# Nanobody design against an ArsR family regulator

The target is an ArsR family transcriptional regulator from Bacteroidota.

Target sequence: MEDKQFYSPEEKQMARFAKALSHPVRIYICDLLSKQSCCYSGDLAEEVPIARSTLSQHLKELKNAGLIQGEIMPPKIKYCLNKENWALAKQLFKQLFK

Starting nanobody, numbered sequentially along the chain: QVQLVESGGGLVQAGGSLRLSCAASGRIDSDRPMGWFRQAPGKEREFVAVVGGTGILADYAHSVKGRFTISRDNAKNTVYLQMNSLKPEDTAVYYCAVAGERFSTRKWAYWGQGTQVTVSS

Modelled complex:
Amino acid sequence: MEDKQFYSPEEKQMARFAKALSHPVRIYICDLLSKQSCCYSGDLAEEVPIARSTLSQHLKELKNAGLIQGEIMPPKIKYCLNKENWALAKQLFKQLFK
Amino acid sequence: QVQLVESGGGLVQAGGSLRLSCAASGRIDSDRPMGWFRQAPGKEREFVAVVGGTGILADYAHSVKGRFTISRDNAKNTVYLQMNSLKPEDTAVYYCAVAGERFSTRKWAYWGQGTQVTVSS
């Protein structure tokens, strides 16, 4: 029997967002993307002092948490904030920190 | 004090749909989860669905996922349960509830009187 009501859906989502943001590189990436009106057009690897394979792992963590989304623009994938989930995170953490 | 009044129950054939409503009177903090539970004769009350205070996030019991949808309208202090593809196993008295704490579902402070849903084969 699965006890899905022990934690609320908002507690669980806040935890997923917090885990995704628990690294300075991922905070920096989110801040960079938050300044864009559309998906980031540059090379994210040029913005951070880390290997491309490590960057890919950070982007996966952010995408799996729903904070960023990929847009296929051949030959590569461009990333932007998920605006709905970013707004949700802001709302949830604002309510928590009150 | 908060009073909860459910409506929308009834008799429906298997495969059919019903929409339950639960209106709350009195003040409810918008960060309290609201949910639906059900109790069939001779069984313990069981969790059905919960929606967070934002109205955006929801969880469901495995037995209803994909068939039921919970939603809430904070302006009307009302929570809804859209029940599709109903089965005889869904026959129960359905109760709405409001959590006693913000963000948490560990305690449910307010309960409605319940509305009967009967699904015939």

All structures and binding effects described here were computed, not measured.

## Step 1: G100A + T105P

In the binder's CDR3, Gly100 had no lasting target contact, while Thr105 hydrogen-bonded to the backbone of target Gln5 and rested against Ser8. The variant was predicted to bind worse than the start. It had no reliable placement on the target, so the cause was unclear, although proline cannot supply threonine's hydroxyl.

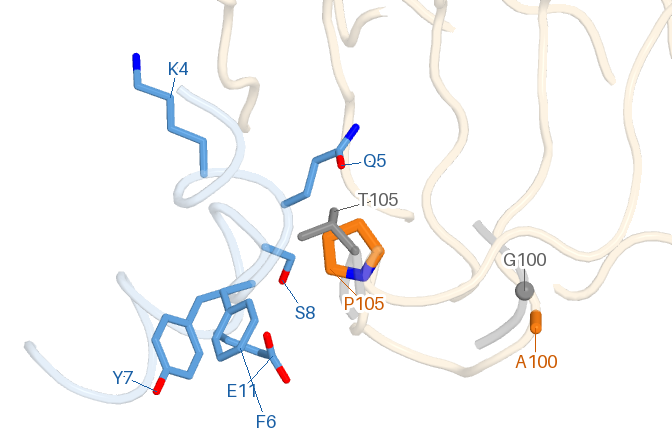
T105P and G100A near target Gln5, Phe6 and Ser8, with old side chains gray, new ones orange and target residues blue. The close-ups each come from a single predicted structure, whose polar contacts are dashed; the text follows the consensus of the predictions, so the two can differ.

## Step 2: F103W + S104D + W108E

In CDR3, Phe103 lay against target Glu11, Met14, Gln95 and Leu96, its backbone bonded to Ser8. Binder Ser104 grazed Ser8 and Glu11, and Trp108 made no consistent contact. The modelled interface deteriorated, and no dependable pose emerged. An aspartate near the acidic target Glu11 may have contributed.

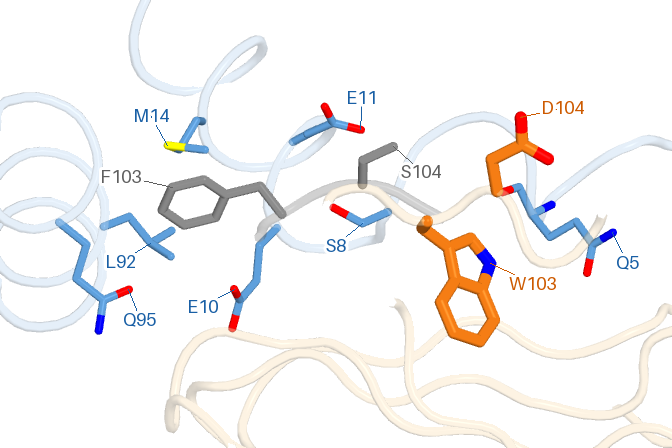
F103W and S104D overlaid on the earlier pose, near target Ser8, Glu11 and Met14.

## Step 3: T54S + D59S + S104K

In CDR2, Thr54 hydrogen-bonded to target Glu10 and touched Gln91, while Asp59 met Pro9 and formed a salt bridge with Lys12. Binder Ser104 was peripheral. Predicted binding was worse, with the placement uncertain. Serine cannot replace that salt bridge, which was one plausible cost.

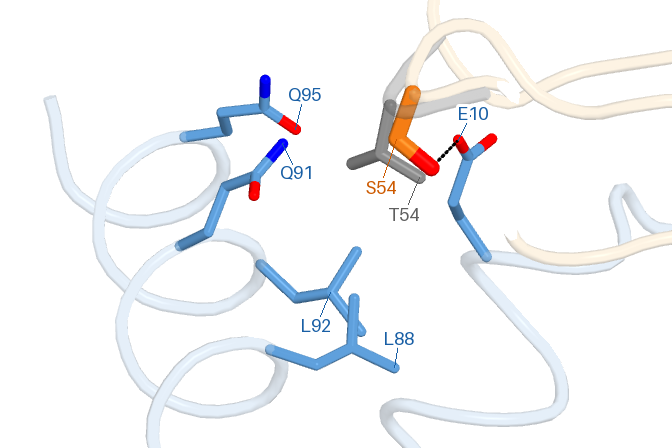
T54S near target Glu10 and Gln91.

## Step 4: P33D + T54Y + F103Y

Pro33 in CDR1 only brushed target Ser8, binder Thr54 held Glu10, and binder Phe103 lay across Glu11, Met14, Gln95 and Leu96. The modelled interface improved greatly, making this the current lead.

The nanobody shifted. Its Asp33 hydrogen-bonded to target Ser8 and touched Phe6, despite sitting near the like-charged Glu10. Tyr54 kept a backbone bond to target Glu10 and reached Met14 and Gln95. Binder Gly55 and Ile56 added backbone bonds to Glu10, and Ile56 met Gln91. Meanwhile, binder Tyr103 left the interface, and Arg102 and Thr105 lost their hydrogen bonds. A fuller CDR2 grip probably outweighed those CDR3 losses, but no single swap could be credited.

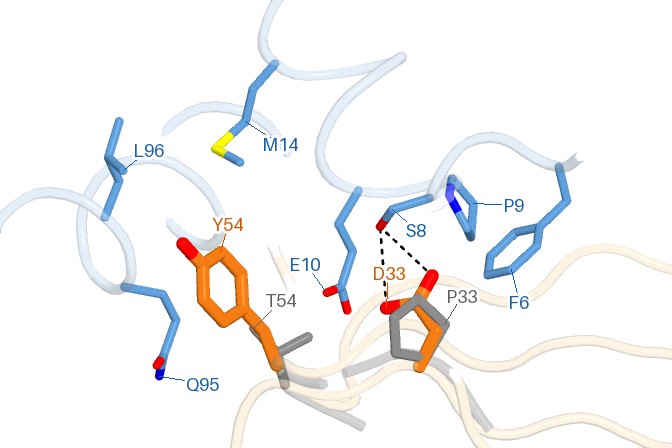
T54Y and P33D near target Phe6, Ser8, Glu10 and Gln95, with the old binder overlaid on the new pose.

## Step 5: V50I + G52R + R106L

In CDR2, Val50 rested on target Pro9, and Gly52 skimmed Ser8 through Glu10. Arg106 in CDR3 now only grazed target Lys4 through Phe6. This design was predicted to bind far worse than the current lead and found no convincing pose. Arginine may have been too large for the space beside Gly52.

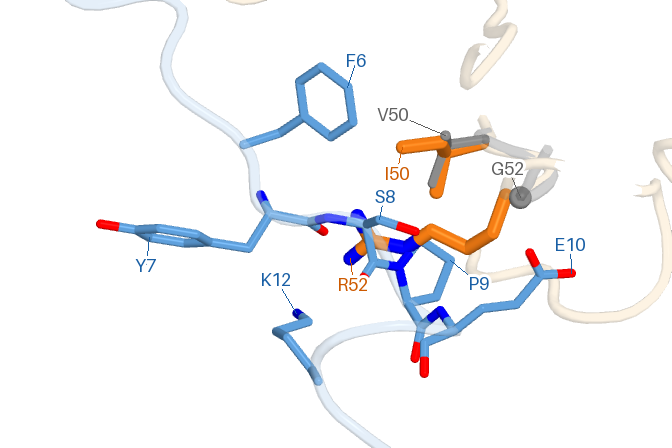
G52R and V50I overlaid on the earlier pose, near target Ser8, Pro9 and Glu10.

## Step 6: Y54W + R106S

Binder Tyr54 covered target Glu10, Met14 and Gln95, while Arg106 remained marginal. Predicted binding was essentially unchanged, so the current lead stayed. Trp54 extended to target Leu92 and Leu96 but lacked the backbone bond to Glu10, and Ser106 made no lasting contact. Another large aromatic apparently suited position 54.

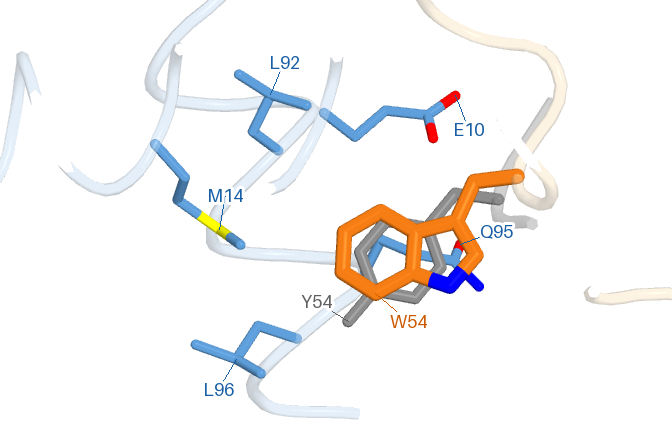
Y54W near target Glu10, Met14, Leu92 and Leu96.

## Step 7: Y54R + R106H + K107Y

Besides binder Tyr54 on Glu10, Met14 and Gln95, these swaps replaced two CDR3 residues that lightly touched target Lys4 and Phe6. The modelled interface deteriorated sharply.

Arg54 kept the backbone bond but lost target Met14 and approached the positive Lys98. His106 grazed target Asp3, while binder Tyr107, Phe47 and Val50 gained contact with Phe6. Losing the ring and adding charge repulsion may have outweighed that packing.

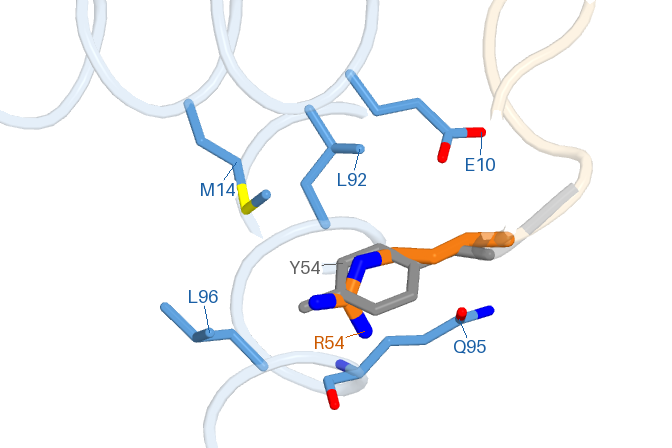
Y54R near target Glu10, Met14 and Gln95.

## Step 8: Y54L + R102P + W108A

Binder Tyr54 sat over target Glu10, Arg102 brushed Glu11, and Trp108 now leaned on Phe6. Binding was predicted to be much worse.

The pose moved. Leu54 still reached target Glu10 and Gln95, Pro102 made no stable contact, and Ala108 scarcely reached Phe6. Binder Gly55 and Ile56 lost their bonds to Glu10. New contacts from binder Phe37, Val50 and Tyr103 evidently did not compensate for this and the removal of two aromatics.

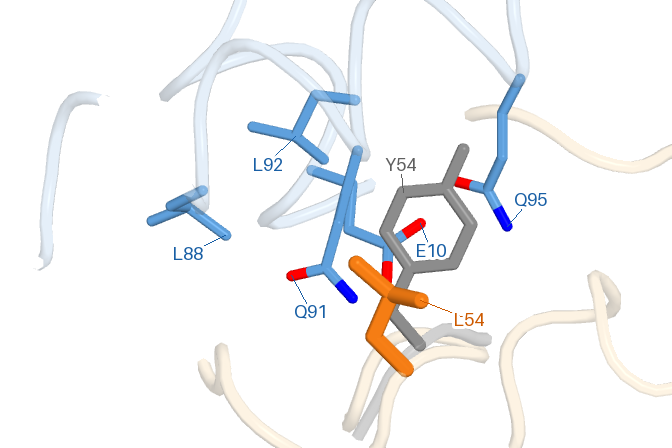
Y54L near target Glu10 and Gln95, with the old binder overlaid on the new pose.

## Step 9: T105L + R106N

Both binder residues lay at the rim, Thr105 grazing target Phe6 and Arg106 grazing Lys4 through Phe6. The modelled interface held about level, and the current lead remained. Leu105 just reached target Met1, and Asn106 had no persistent partner, suggesting that these positions contributed little in this loop arrangement.

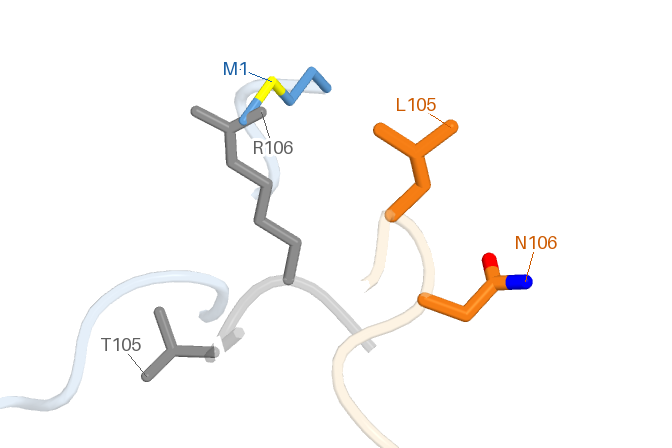
R106N and T105L with target Met1, the old binder overlaid on the new pose.

## Step 10: G53N + I56T + R106I

Binder Gly53 and Ile56 both made backbone bonds to target Glu10, and Ile56 also lay against Gln91 and Leu92. Arg106 was peripheral. The variant was predicted to bind far worse, with no trustworthy pose. Replacing a flexible glycine and a hydrophobic side chain may have disrupted the CDR2 turn.

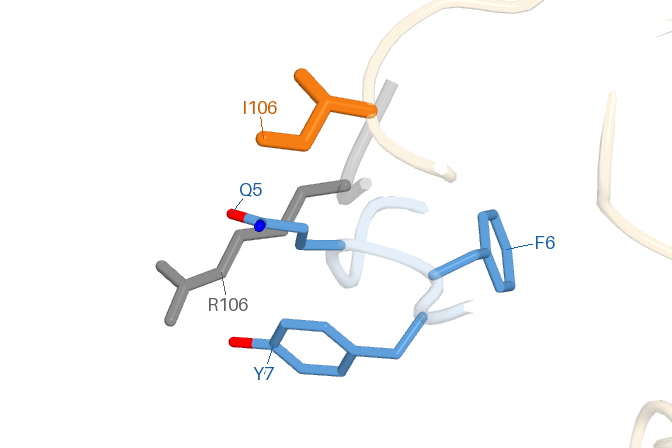
R106I near target Gln5, Phe6 and Tyr7.

## Step 11: Y54T + T105G + R106P

These swaps undid Tyr54, which spanned target Glu10, Met14 and Gln95, and replaced two CDR3 residues that brushed Phe6. The modelled interface deteriorated.

In a shifted pose, Thr54 hydrogen-bonded to target Glu10 but reached nothing else, and neither Gly105 nor Pro106 held a contact. Binder Gly55 and Ile56 again lost their Glu10 bonds, suggesting that the ring helped seat CDR2.

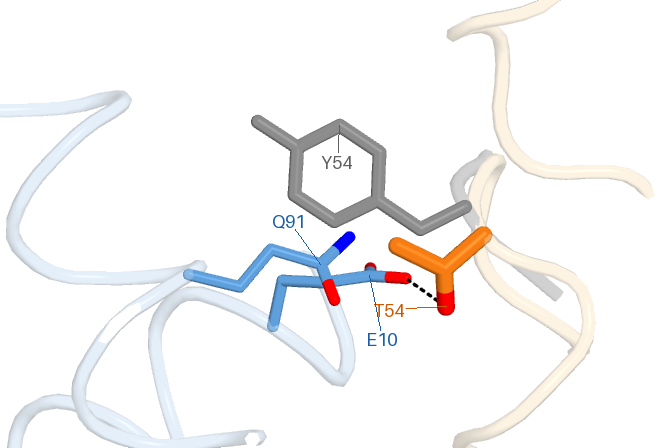
Y54T near target Glu10 and Gln91, with the old binder overlaid on the new pose.

## Step 12: T105P + K107P + W108F

In CDR3, Thr105 and Lys107 touched target Phe6 only lightly, while Trp108 sat against it. This combination was predicted to bind better and became the current lead.

Pro105 nestled against target Gln5, Phe6 and Tyr7, Pro107 stayed marginal, and Phe108 retained the Phe6 contact. Binder Arg106 now lay against Phe6, with a backbone-to-backbone bond to it and a salt bridge to target Glu11. The prolines may have stiffened the loop into a matching shape. T105P had also appeared in step 1, but with a different accompanying swap and before the pose shifted.

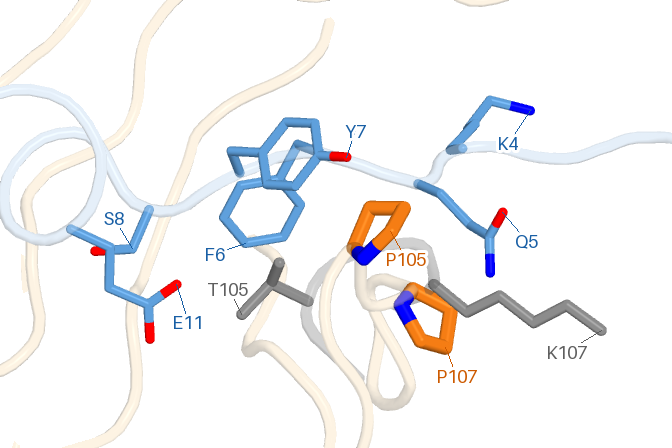
T105P and K107P near target Gln5, Phe6, Tyr7 and Glu11.

## Step 13: G52E + I56T + R106V

Binder Gly52 skimmed target Ser8 through Glu10, Ile56 met Glu10, Gln91 and Leu92, and Arg106 engaged Phe6 and Glu11. The modelled interface deteriorated severely, leaving no credible pose. Crowding at position 52, repulsion from target Glu10, reduced packing and loss of the salt bridge were all possible causes.

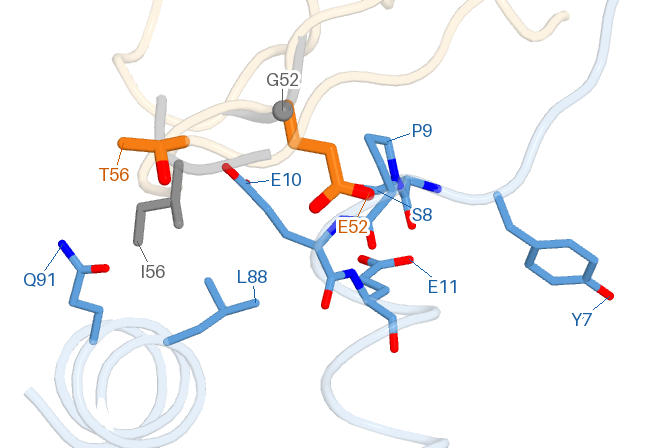
I56T and G52E overlaid on the earlier pose, near target Pro9, Glu10 and Gln91.

## Step 14: G100A + F108W

Binder Gly100 had no regular target contact, and Phe108 rested on target Phe6. The modelled interface improved, and this became the current lead.

The restored Trp108 kept Phe6, added target Asp3 and hydrogen-bonded to the Glu2 backbone, which phenylalanine's side chain cannot do. Binder framework residues Phe37 and Phe47 also met Glu2, with Phe37 touching Asp3 too. Engaging the target's N-terminus probably helped. Ala100 stayed out of contact, though an indirect effect remained possible.

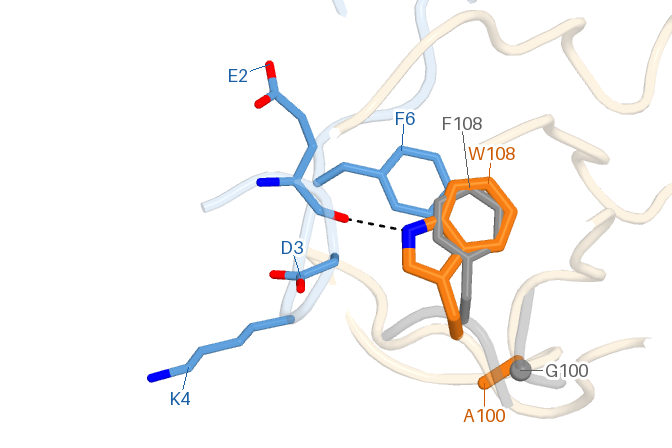
F108W and G100A near target Glu2, Asp3 and Phe6.

## Step 15: D33S + S104N

Binder Asp33 touched target Phe6 and hydrogen-bonded to Ser8, close to Glu10, while Ser104 brushed Tyr7 and Glu11. The pair was predicted to bind worse.

Ser33 kept only the Phe6 contact, and the framework let go of target Glu2 and Asp3. Asn104 gained packing with target Tyr7 and a bond to Glu11, while binder Val50 reached Phe6 and Tyr54 regained Met14. The lost Ser8 bond and N-terminal contacts seemingly mattered more.

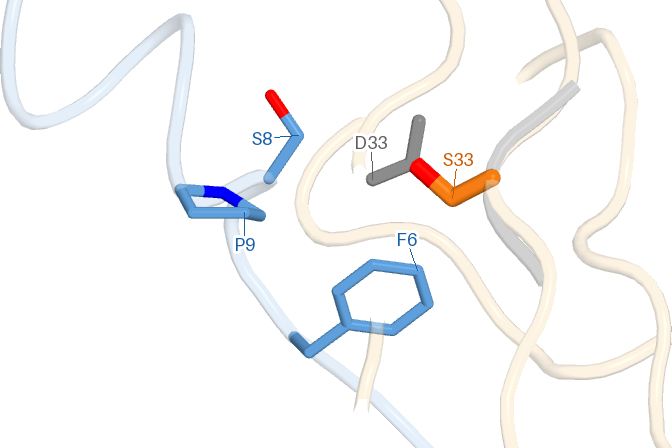
D33S near target Phe6, Ser8 and Pro9.

## Step 16: Y54N + S104M

Binder Tyr54 lay against target Glu10 and Gln95, and Ser104 remained at the edge. Predicted binding was far worse.

Asn54 hydrogen-bonded to target Glu10 but lost Gln95, while Met104 met Tyr7. Binder Gly55 and Ile56 lost their Glu10 bonds, and Phe37 left Glu2. As with threonine, a small polar residue seemed unable to stand in for the ring.

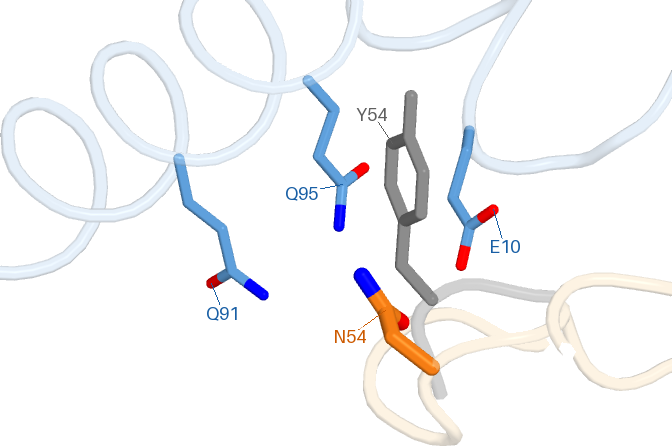
Y54N near target Glu10 and Gln95, with the old binder overlaid on the new pose.

## Step 17: G52Y + R106I

Binder Gly52 lay beside target Ser8 through Glu10, and Arg106 held Phe6 and Glu11. The design was predicted to bind much worse and could not be placed reliably. Tyrosine probably crowded CDR2, and isoleucine could not keep the salt bridge, but their effects were not separated.

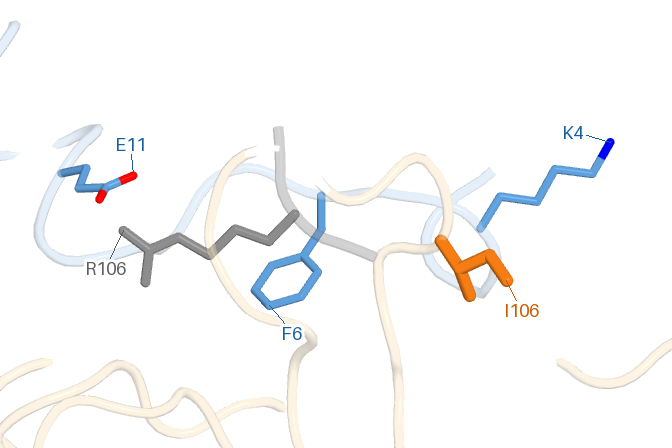
R106I overlaid on the earlier pose, near target Lys4, Phe6 and Glu11.

## The best design and what the target wants

The step 14 design was best overall, carrying P33D + T54Y + G100A + F103Y + T105P + K107P. It was predicted to bind far better than the start, with a confidently modelled interface.

Final sequence: QVQLVESGGGLVQAGGSLRLSCAASGRIDSDRDMGWFRQAPGKEREFVAVVGGYGILADYAHSVKGRFTISRDNAKNTVYLQMNSLKPEDTAVYYCAVAAERYSPRPWAYWGQGTQVTVSS

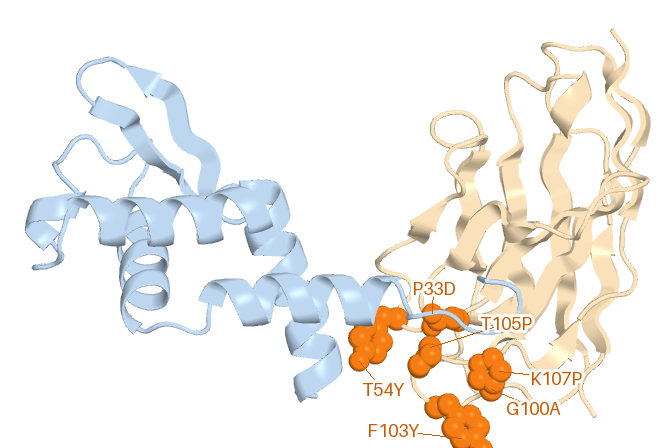
The final complex, with the target pale blue, the binder pale orange and side chains that differ from the start as orange spheres.

The predictions favored a CDR2 turn that wrapped target Glu10 in backbone hydrogen bonds from binder residues 53 to 57. That arrangement went with a large aromatic at 54, glycines at 52 and 53, and hydrophobic Ile56 and Leu57 against the target's Leu88 to Leu92 stretch. Nearby, binder Val50 covered Pro9, Asp59 paired with Lys12, and Asp33 accepted a bond from Ser8.

They also favored enclosing target Phe6 with binder Ala99, Pro105, Arg106 and Trp108, with the tryptophan and framework Phe37 and Phe47 reaching the target's N-terminus. Arg106 appeared replaceable until the proline-containing loop paired it with target Glu11.

The predictions argued against non-aromatic residues at 54, bulky ones at 52, threonine at 56, and removing Asp33, Asp59 or the engaged Arg106. Each of these was tested only alongside other swaps, so the individual preferences remain inferences.